The site on the RNA polymerase sigma factor SigE from Capsulimonas posed a problem of mixed chemistry: its helices exposed aromatic and aliphatic side chains right beside a run of carboxylates. A binder had to cover the greasy surface while accommodating the charges around it.

Target sequence: MTRFQTGAKDQTADRLRAFEVMVARDWDRFWRYAYRMCGNADDAEDLLAESLGEAFQAFGQYRGQGFDKWIFRILTTNRIDMTRRAKLRQAKSLDTGWTDENGDGQTCDVVDHLANPEISLMDSTLSERMQKALDALPEEYRAAVLLCDVEQMPYSEIAEMLKLPIGTVRSRIHRGRTAMRKTLESLGWS

Starting binder, a helical design of 64 residues: DEDEEDEEDEEEEEEIAEVAFEFLLFVEKKHSLELAMKIAKKFAKKRSSKKFKKLIKKLLEAAQ

Predicted starting complex, target first:
């Protein structure tokens, strides 16, 4: 039994130094994920700051594998929570017939009107078109596609992170990819 | 005894604050002052150490 826990306190500071190194190593990945989830720099900076503050406080308890996956989980959870709170406030005036079953949007008039020439003419860069396609996805679909296709996470890890059955994760990735392809085609990209 | 434990706690917290300060300088250089300041506010909110908050204030003042 060691009454002098000087080593334990030194180990805490050393763990926080490791935190800095680990975040810095993957900084661009964390920033790009936050931006792609949010669609703009201000919200992405808020998301990243909140998530890193939370991670900083919790880092002494981190014992898992894959530090980057741990940060992606915090970012994803916080973003979905942010979006739910925002949609709840807005939905009080817009809570009408929001259907989700299998994209029964049916290439509806909204999709056809998404090809609005004015908007298409003003959107000229590949990164802007990709972001518009991402912005059109529900947050959970967007997260699943990014985690799978950009961060190369196995379906099982995405399922744990999102607390979903793996079949649901597979379905969201497929539908998310399909929806993005349709959006990109409507913006003149294939 | 208690004084020694209090000094160890203050030294540990000061070291933790210095590590956090170094990270915030990295963020400022790599990304922006605005993001570094947002993160600094979250770090200060998540930790209530007097020395930690003092060091974070130094970052905020130097950034202006």
């Amino acid at each position: 039994m060691t009454r002098f826990q000087t080593g334990a306190k030194d180990q805490t500071a050393d763990r926080l130094r490791a935190f800095e190194v680990m975040v810095a190593r993957d900084w661009d990945r964390f920033w790009r994920y936050a931006y792609r989830m949010c669609g703009n720099a201000d919200d992405a900076e808020d998301l990243l700051a909140e998530s890193l503050g939370e991670a900083f406080q919790a880092f002494g308890q981190y014992r898992g594998q894959g530090f980057d996956k741990w940060i992606f989980r915090i970012l994803t959870t916080n973003r979905i929570d942010m979006t739910r709170r925002a949609k709840l406030r807005q939905a009080k005036s817009l809570d009408t017939g929001w259907t989700d079953e299998n994209g029964d949007g049916q290439t509806c008039d909204v999709v056809d009107h998404l090809a609005n020439p004015e908007i298409s003419l003003m959107d000229s860069t590949l990164s802007e078109r990709m972001q518009k396609a991402l912005d059109a996805l529900p947050e959970e679909y967007r997260a699943a596609v990014l985690l799978c296709d950009v961060e190369q996470m196995p379906y099982s890890e995405i399922a744990e992170m999102l607390k979903l059955p793996i079949g649901t994760v597979r379905s969201r990735i497929h539908r998310g990819r399909t929806a993005m392809r349709k959006t990109l085609e409507s913006l003149g990209w294939s | 005894d208690e004084d020694e434990e209090d000094e160890e706690d203050e030294e540990e917290e000061e070291e933790i604050a210095e590590v956090a300060f170094e990270f915030l300088l990295f963020v400022e250089k790599k990304h922006s002052l605005e993001l570094a300041m947002k993160i600094a506010k979250k770090f200060a909110k998540k930790r209530s150490s007097k020395k930690f908050k003092k060091l974070i204030k130094k970052l905020l003042e130097a950034a202006q």

All structures and effects on binding described here came from a prediction model, not from laboratory tests. Mutations were always in the binder, and each variant was made from, and compared with, the best design so far.

V19Q+K38H changed Val19, which lay against target Leu16 and Arg17, and Lys38, which formed salt bridges with target Glu45 and Asp46. Under these mutations, predicted binding was worse. Gln19 kept only Leu16, while His38 hydrogen-bonded to Asp46 and touched Ala49. A mostly neutral histidine probably suited the acidic patch less well, though the polar glutamine may also have contributed.

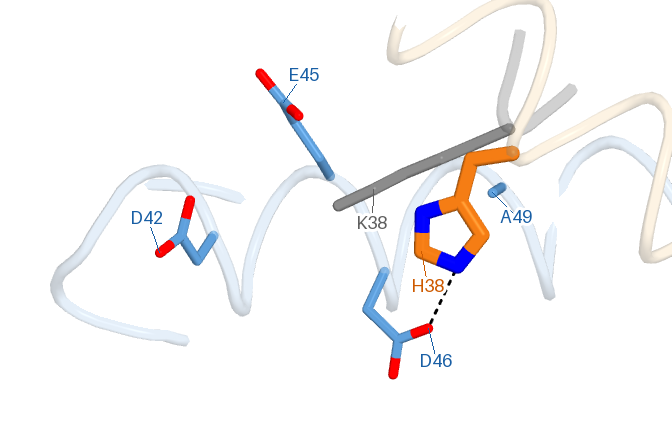
K38H near target Asp42, Glu45, Asp46 and Ala49, with the old side chain gray, the new one orange and target residues blue. Only one of the repeated predictions is pictured each time, with dashes for its possible hydrogen bonds; the text follows the consensus of the predictions, so the two can differ.

H31N+F43Y replaced His31, which touched target Trp31 and hydrogen-bonded to Glu45, and Phe43, which rested on target Gly53 and Phe56. Predicted binding after the change was greatly reduced. The model could not place the binder reliably, leaving no contacts to explain the loss.

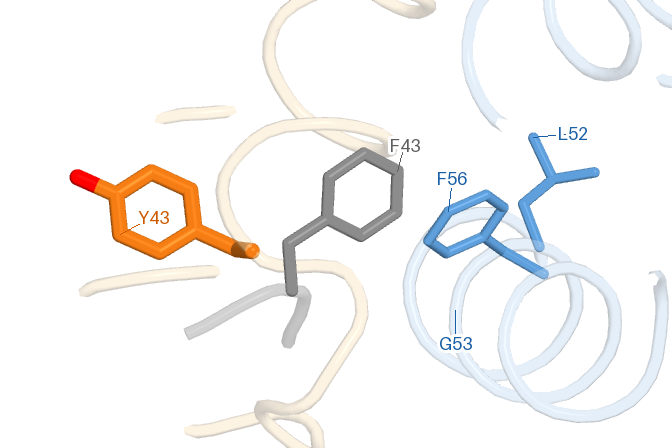
F43Y with target Leu52, Gly53 and Phe56.

E34R+F43L reversed the charge of Glu34, which sat near target Asp42 and Glu45, and shrank Phe43 over Gly53 and Phe56. The change seemed to help in the prediction, and this became the best design so far. Arg34 formed salt bridges with both carboxylates, Leu43 kept the old contacts and added Gln57, and binder Ile16 reached target Phe56. Turning repulsion into attraction was a plausible cause, but closer nonpolar packing could not be separated from it.

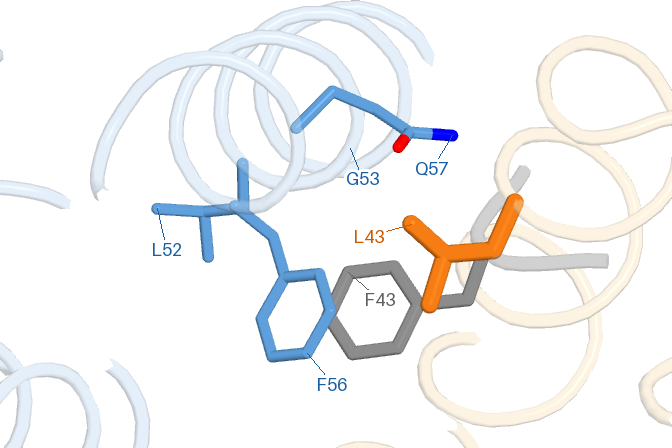
F43L with target Leu52, Gly53, Phe56 and Gln57.

V19I+K30L altered Val19, now touching target Ala13, Leu16, Arg17 and Phe56, and Lys30, which lay on target Trp27 and paired with Asp28. Binding was modelled for the variant and came out far worse. Ile19 retained only Leu16 and Phe56; Leu30 touched Ala24 and Trp27 without the salt bridge. Binder Phe26 also left Trp27, suggesting that the added hydrophobic groups disturbed the seating of the first helix.

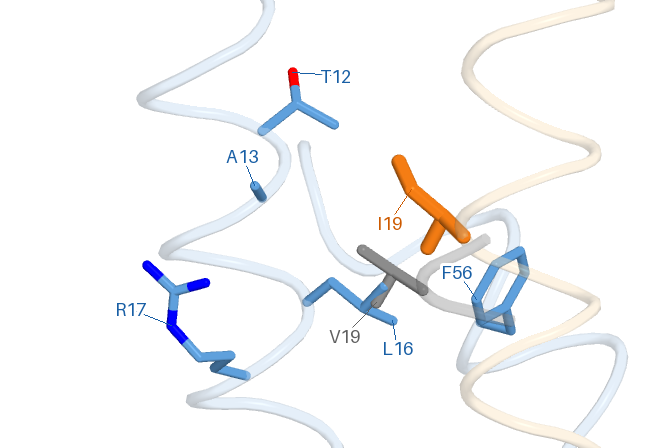
V19I with target Thr12, Ala13, Leu16, Arg17 and Phe56.

H31V+R47E removed two hydrogen bonders: His31, bonded to target Glu45 beside Trp27 and Trp31, and Arg47, bonded to target Gln57. Under this pair, computed binding was worse. Val31 still touched both tryptophans and binder Ser32 picked up Glu45, but Glu47 found no stable partner. Binder Ile16 and Ala20 also lost target Phe56, so both polar and nonpolar losses may have mattered.

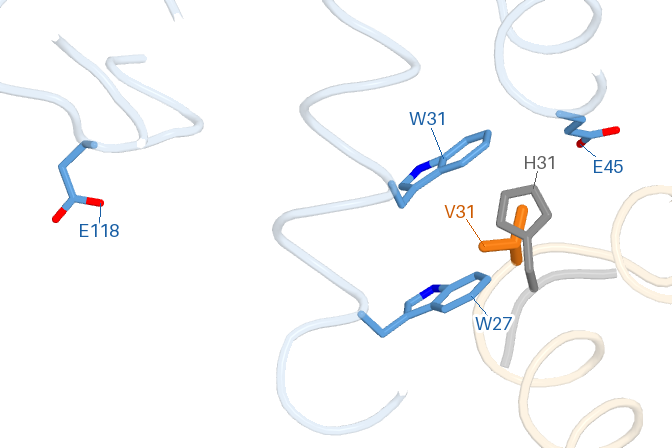
H31V with target Trp27, Trp31, Glu45 and Glu118.

E5M+E22N changed Glu5, a loop residue with no lasting target contact, and Glu22, which sat near the like charge of target Glu20. Predicted binding afterwards was essentially unchanged, and the variant was not kept. Met5 stayed off the target and Asn22 only grazed Glu20. Any relief of repulsion was apparently small, or offset by binder Arg47 losing its hydrogen bond to Gln57.

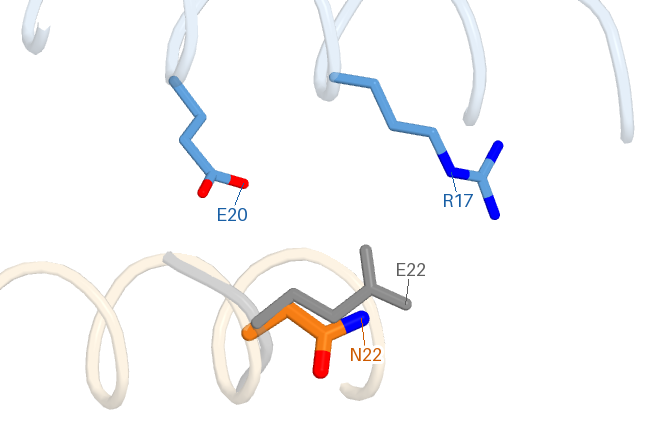
E22N with target Arg17 and Glu20.

F26R+K46F replaced Phe26, which covered target Glu20, Ala24 and Trp27, and Lys46, which touched target Gln57. The change seemed to hurt modelled binding. Arg26 paired with Glu20 and kept Ala24 but left Trp27, while Phe46 spread over Gly53, Glu54 and Gln57. Binder Lys30 lost its bridge to Asp28. The new ion pair may have been poor compensation for the aromatic contact.

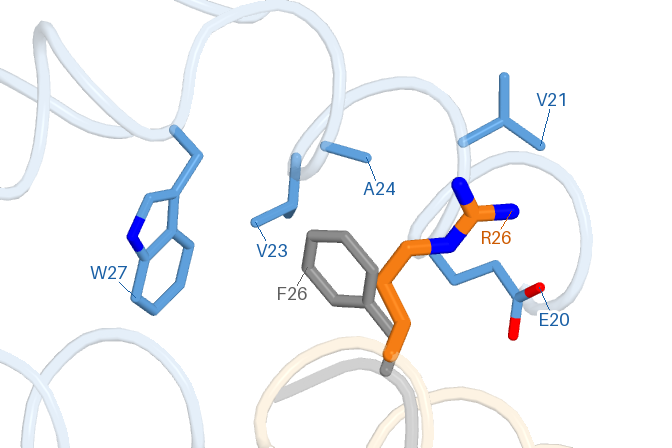
F26R with target Glu20, Val21, Val23, Ala24 and Trp27.

E15R+V27F changed Glu15, near the like charge of target Asp10, and Val27, which sat against target Trp27. When binding was computed, the pair hurt it badly. No trustworthy complex emerged. A phenyl ring may have crowded the tryptophan, but the arginine could not be ruled out.

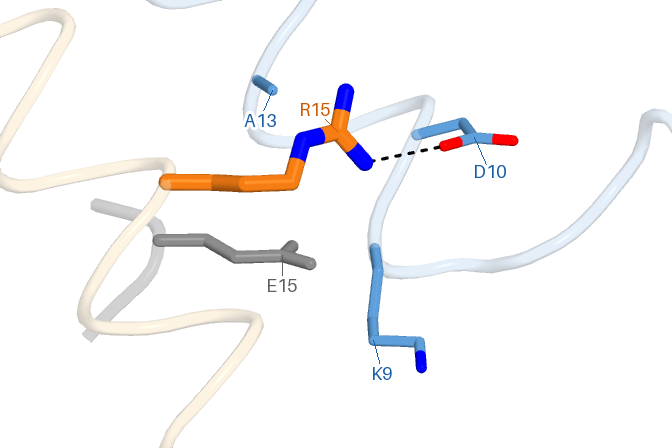
E15R with target Lys9, Asp10 and Ala13.

I39L+L43S altered Ile39, in contact with target Ala49 and Leu52, and Leu43, in contact with target Gly53, Phe56 and Gln57. Under these mutations, predicted binding was much worse. Leu39 kept both partners, whereas Ser43 only brushed Gly53 and Gln57, and binder Ile16 lost Phe56 too. Serine was probably too small and polar to cover this patch.

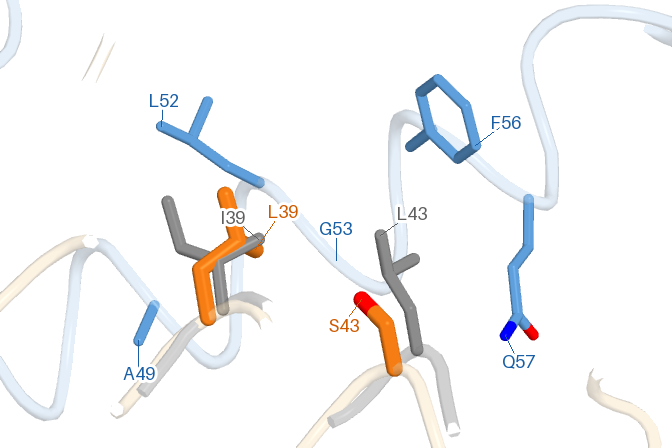
I39L+L43S with target Ala49, Leu52, Gly53, Phe56 and Gln57.

E15N+K30E neutralized Glu15 near target Asp10 and reversed the charge of Lys30, the partner of target Trp27 and Asp28. Modelled binding after the change was about the same, so the best design so far stood. Asn15 grazed Ala13, and Glu30 still lay on Trp27 despite facing Asp28. The salt bridge therefore looked dispensable, unless the mutation at 15 masked its loss.

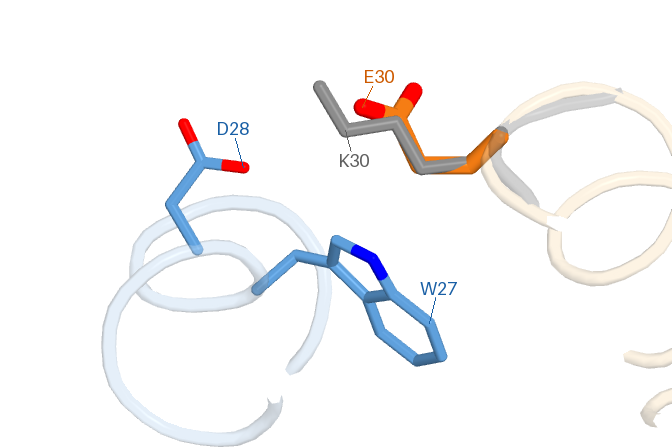
K30E with target Trp27 and Asp28.

V27W+K30E enlarged Val27, which touched target Trp27, and again replaced Lys30 beside Trp27 and Asp28. The change seemed to hurt severely in the prediction. The binder had no dependable placement. Since K30E had been tolerated alongside E15N, suspicion fell on bulk at binder position 27, consistent with the V27F variant.

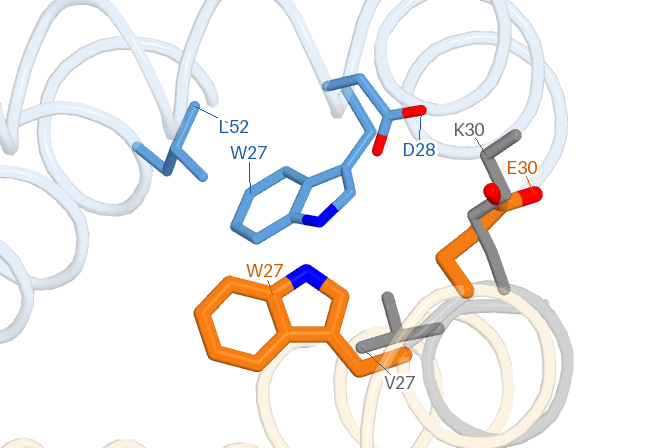
V27W+K30E with target Trp27, Asp28 and Leu52.

A20E+K46M changed Ala20, which faced target Phe56, and Lys46, which touched target Gln57. Binding was modelled and proved far worse. Glu20 of the binder still met Phe56 and Met46 added Gly53, but binder Ile16, Ile39 and Arg47 lost their links to Phe56, Leu52 and Gln57, respectively. A carboxylate pushed into this nonpolar region plausibly disrupted the packing around it.

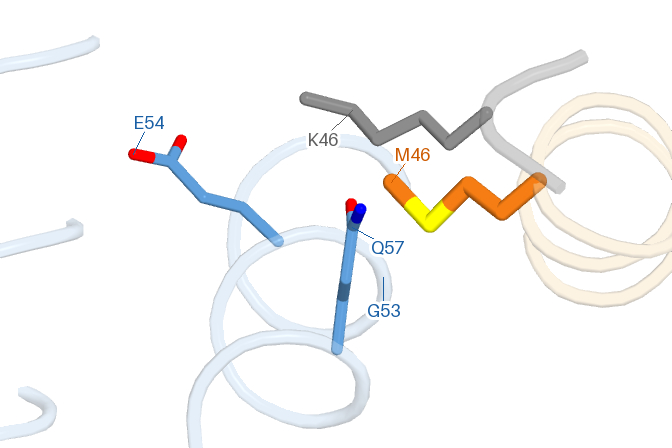
K46M with target Gly53, Glu54 and Gln57.

A20S+K42F again changed Ala20 at target Phe56, along with Lys42, which formed a salt bridge with target Glu50. Under this pair, expected binding was worse. Ser20 stayed on Phe56, but binder Ile16 again lost it; Phe42 touched Glu50, Gly53 and Glu54 with no charge to offer. Either polarity at 20 or an aromatic ring among carboxylates could have been responsible.

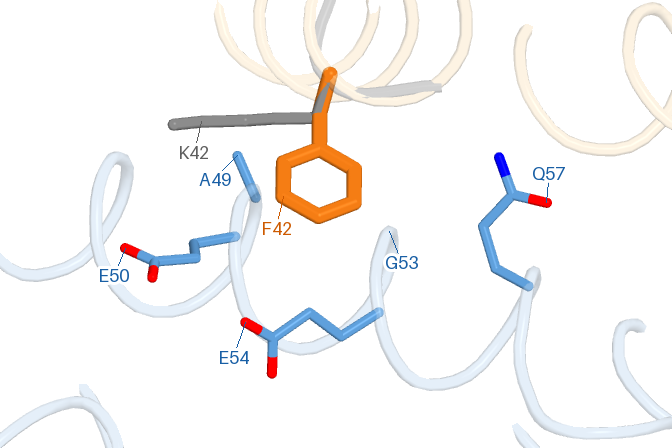
K42F with target Ala49, Glu50, Gly53, Glu54 and Gln57.

K30W+R34Y put aromatic rings in place of Lys30, at target Trp27 and Asp28, and Arg34, bridged to target Asp42 and Glu45. Predicted binding afterwards was sharply reduced. The model settled on no reliable arrangement. Added bulk and lost attraction to the acidic patch were both possible causes.

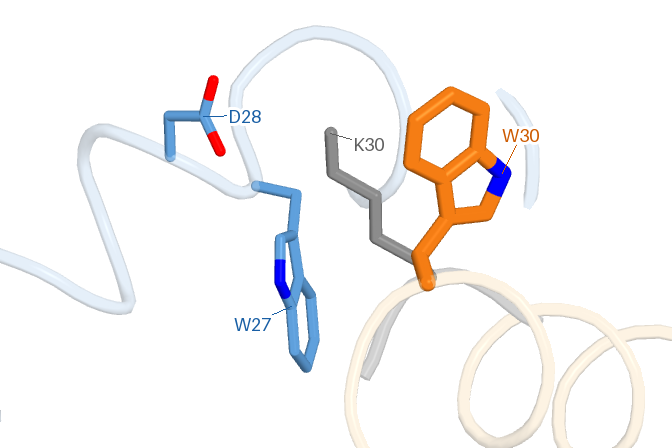
K30W with target Trp27 and Asp28.

F23Q+R47I replaced Phe23, nestled against target Phe19, Glu20 and Val23, and Arg47, hydrogen-bonded to target Gln57. The change seemed to hurt computed binding greatly. No credible pose remained to inspect. Losing a central hydrophobic anchor was a likely reason, although the mutation at 47 was not tested alone.

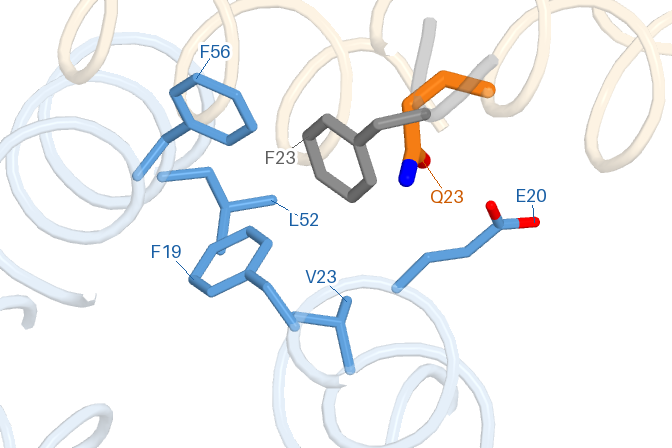
F23Q, laid onto the earlier design's pose, with target Phe19, Glu20, Val23, Leu52 and Phe56.

M37L+S48G changed Met37 in the second helix and Ser48 in the following loop, neither in steady contact with the target. Binding was computed for the pair, which helped, giving a new best design so far. The new residues also stayed off the target, but binder Lys46 gained a salt bridge to Glu50 and contact with Gly53, and binder Glu12 reached target Lys9. The effect was presumably indirect, perhaps through helix packing or a freer turn at glycine.

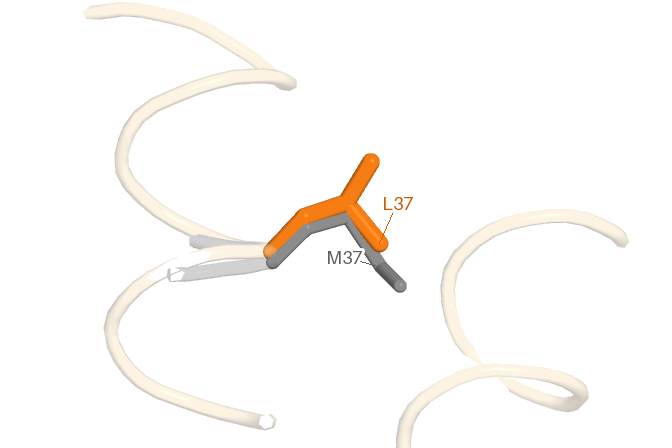
M37L, with no target residue close enough to be drawn.

E15F+V19I enlarged Glu15, which only skimmed target Ala13, and Val19, which touched target Ala13, Leu16 and Arg17. Under these mutations, predicted binding was worse. Phe15 settled on Ala13, and Ile19 exchanged Ala13 for Phe56. At the far end of the second helix, binder Lys46 lost Glu50, Gly53 and Glu54, suggesting that the extra bulk shifted the binder.

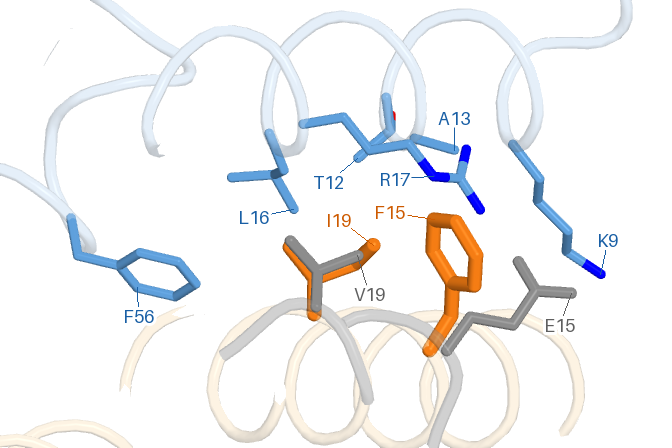
E15F+V19I with target Lys9, Thr12, Ala13, Leu16, Arg17 and Phe56.

The best design overall carried E34R+F43L+M37L+S48G. It was predicted to bind better than the start, with a confidently modelled interface.

Final sequence: DEDEEDEEDEEEEEEIAEVAFEFLLFVEKKHSLRLALKIAKKLAKKRGSKKFKKLIKKLLEAAQ

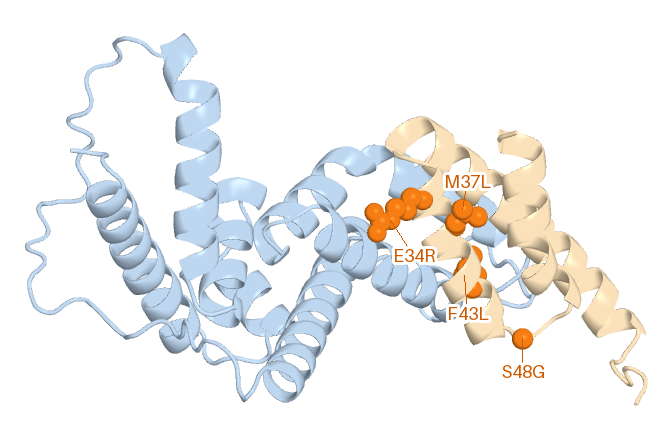
The final complex, with the target pale blue, the binder pale orange and side chains that differ from the start as orange spheres.

Because mutations came in pairs, preferences at single positions remained inferences. The predictions favored a closely fitted nonpolar center: binder Ile16, Ala20 and Leu43 around target Phe56, Val19 on Leu16, Phe23 against Phe19 and Val23, and Ile39 on Ala49 and Leu52. Target Trp27 was best met by binder Phe26 and a compact Val27, with His31 beside it hydrogen-bonding to Glu45.

Along the second helix, the predictions favored positive charge: binder Arg34 and Lys38 facing target Asp42, Glu45 and Asp46, Lys42 and Lys46 facing Glu50, and Arg47 hydrogen-bonding to Gln57. Charge seemed less important at binder positions 22 and 30. The changes to avoid were polar side chains at binder positions 19, 20, 23 and 43, extra bulk at 19 and 27, large hydrophobic groups at 30, and removal of the second helix's cations from the target's acidic edge.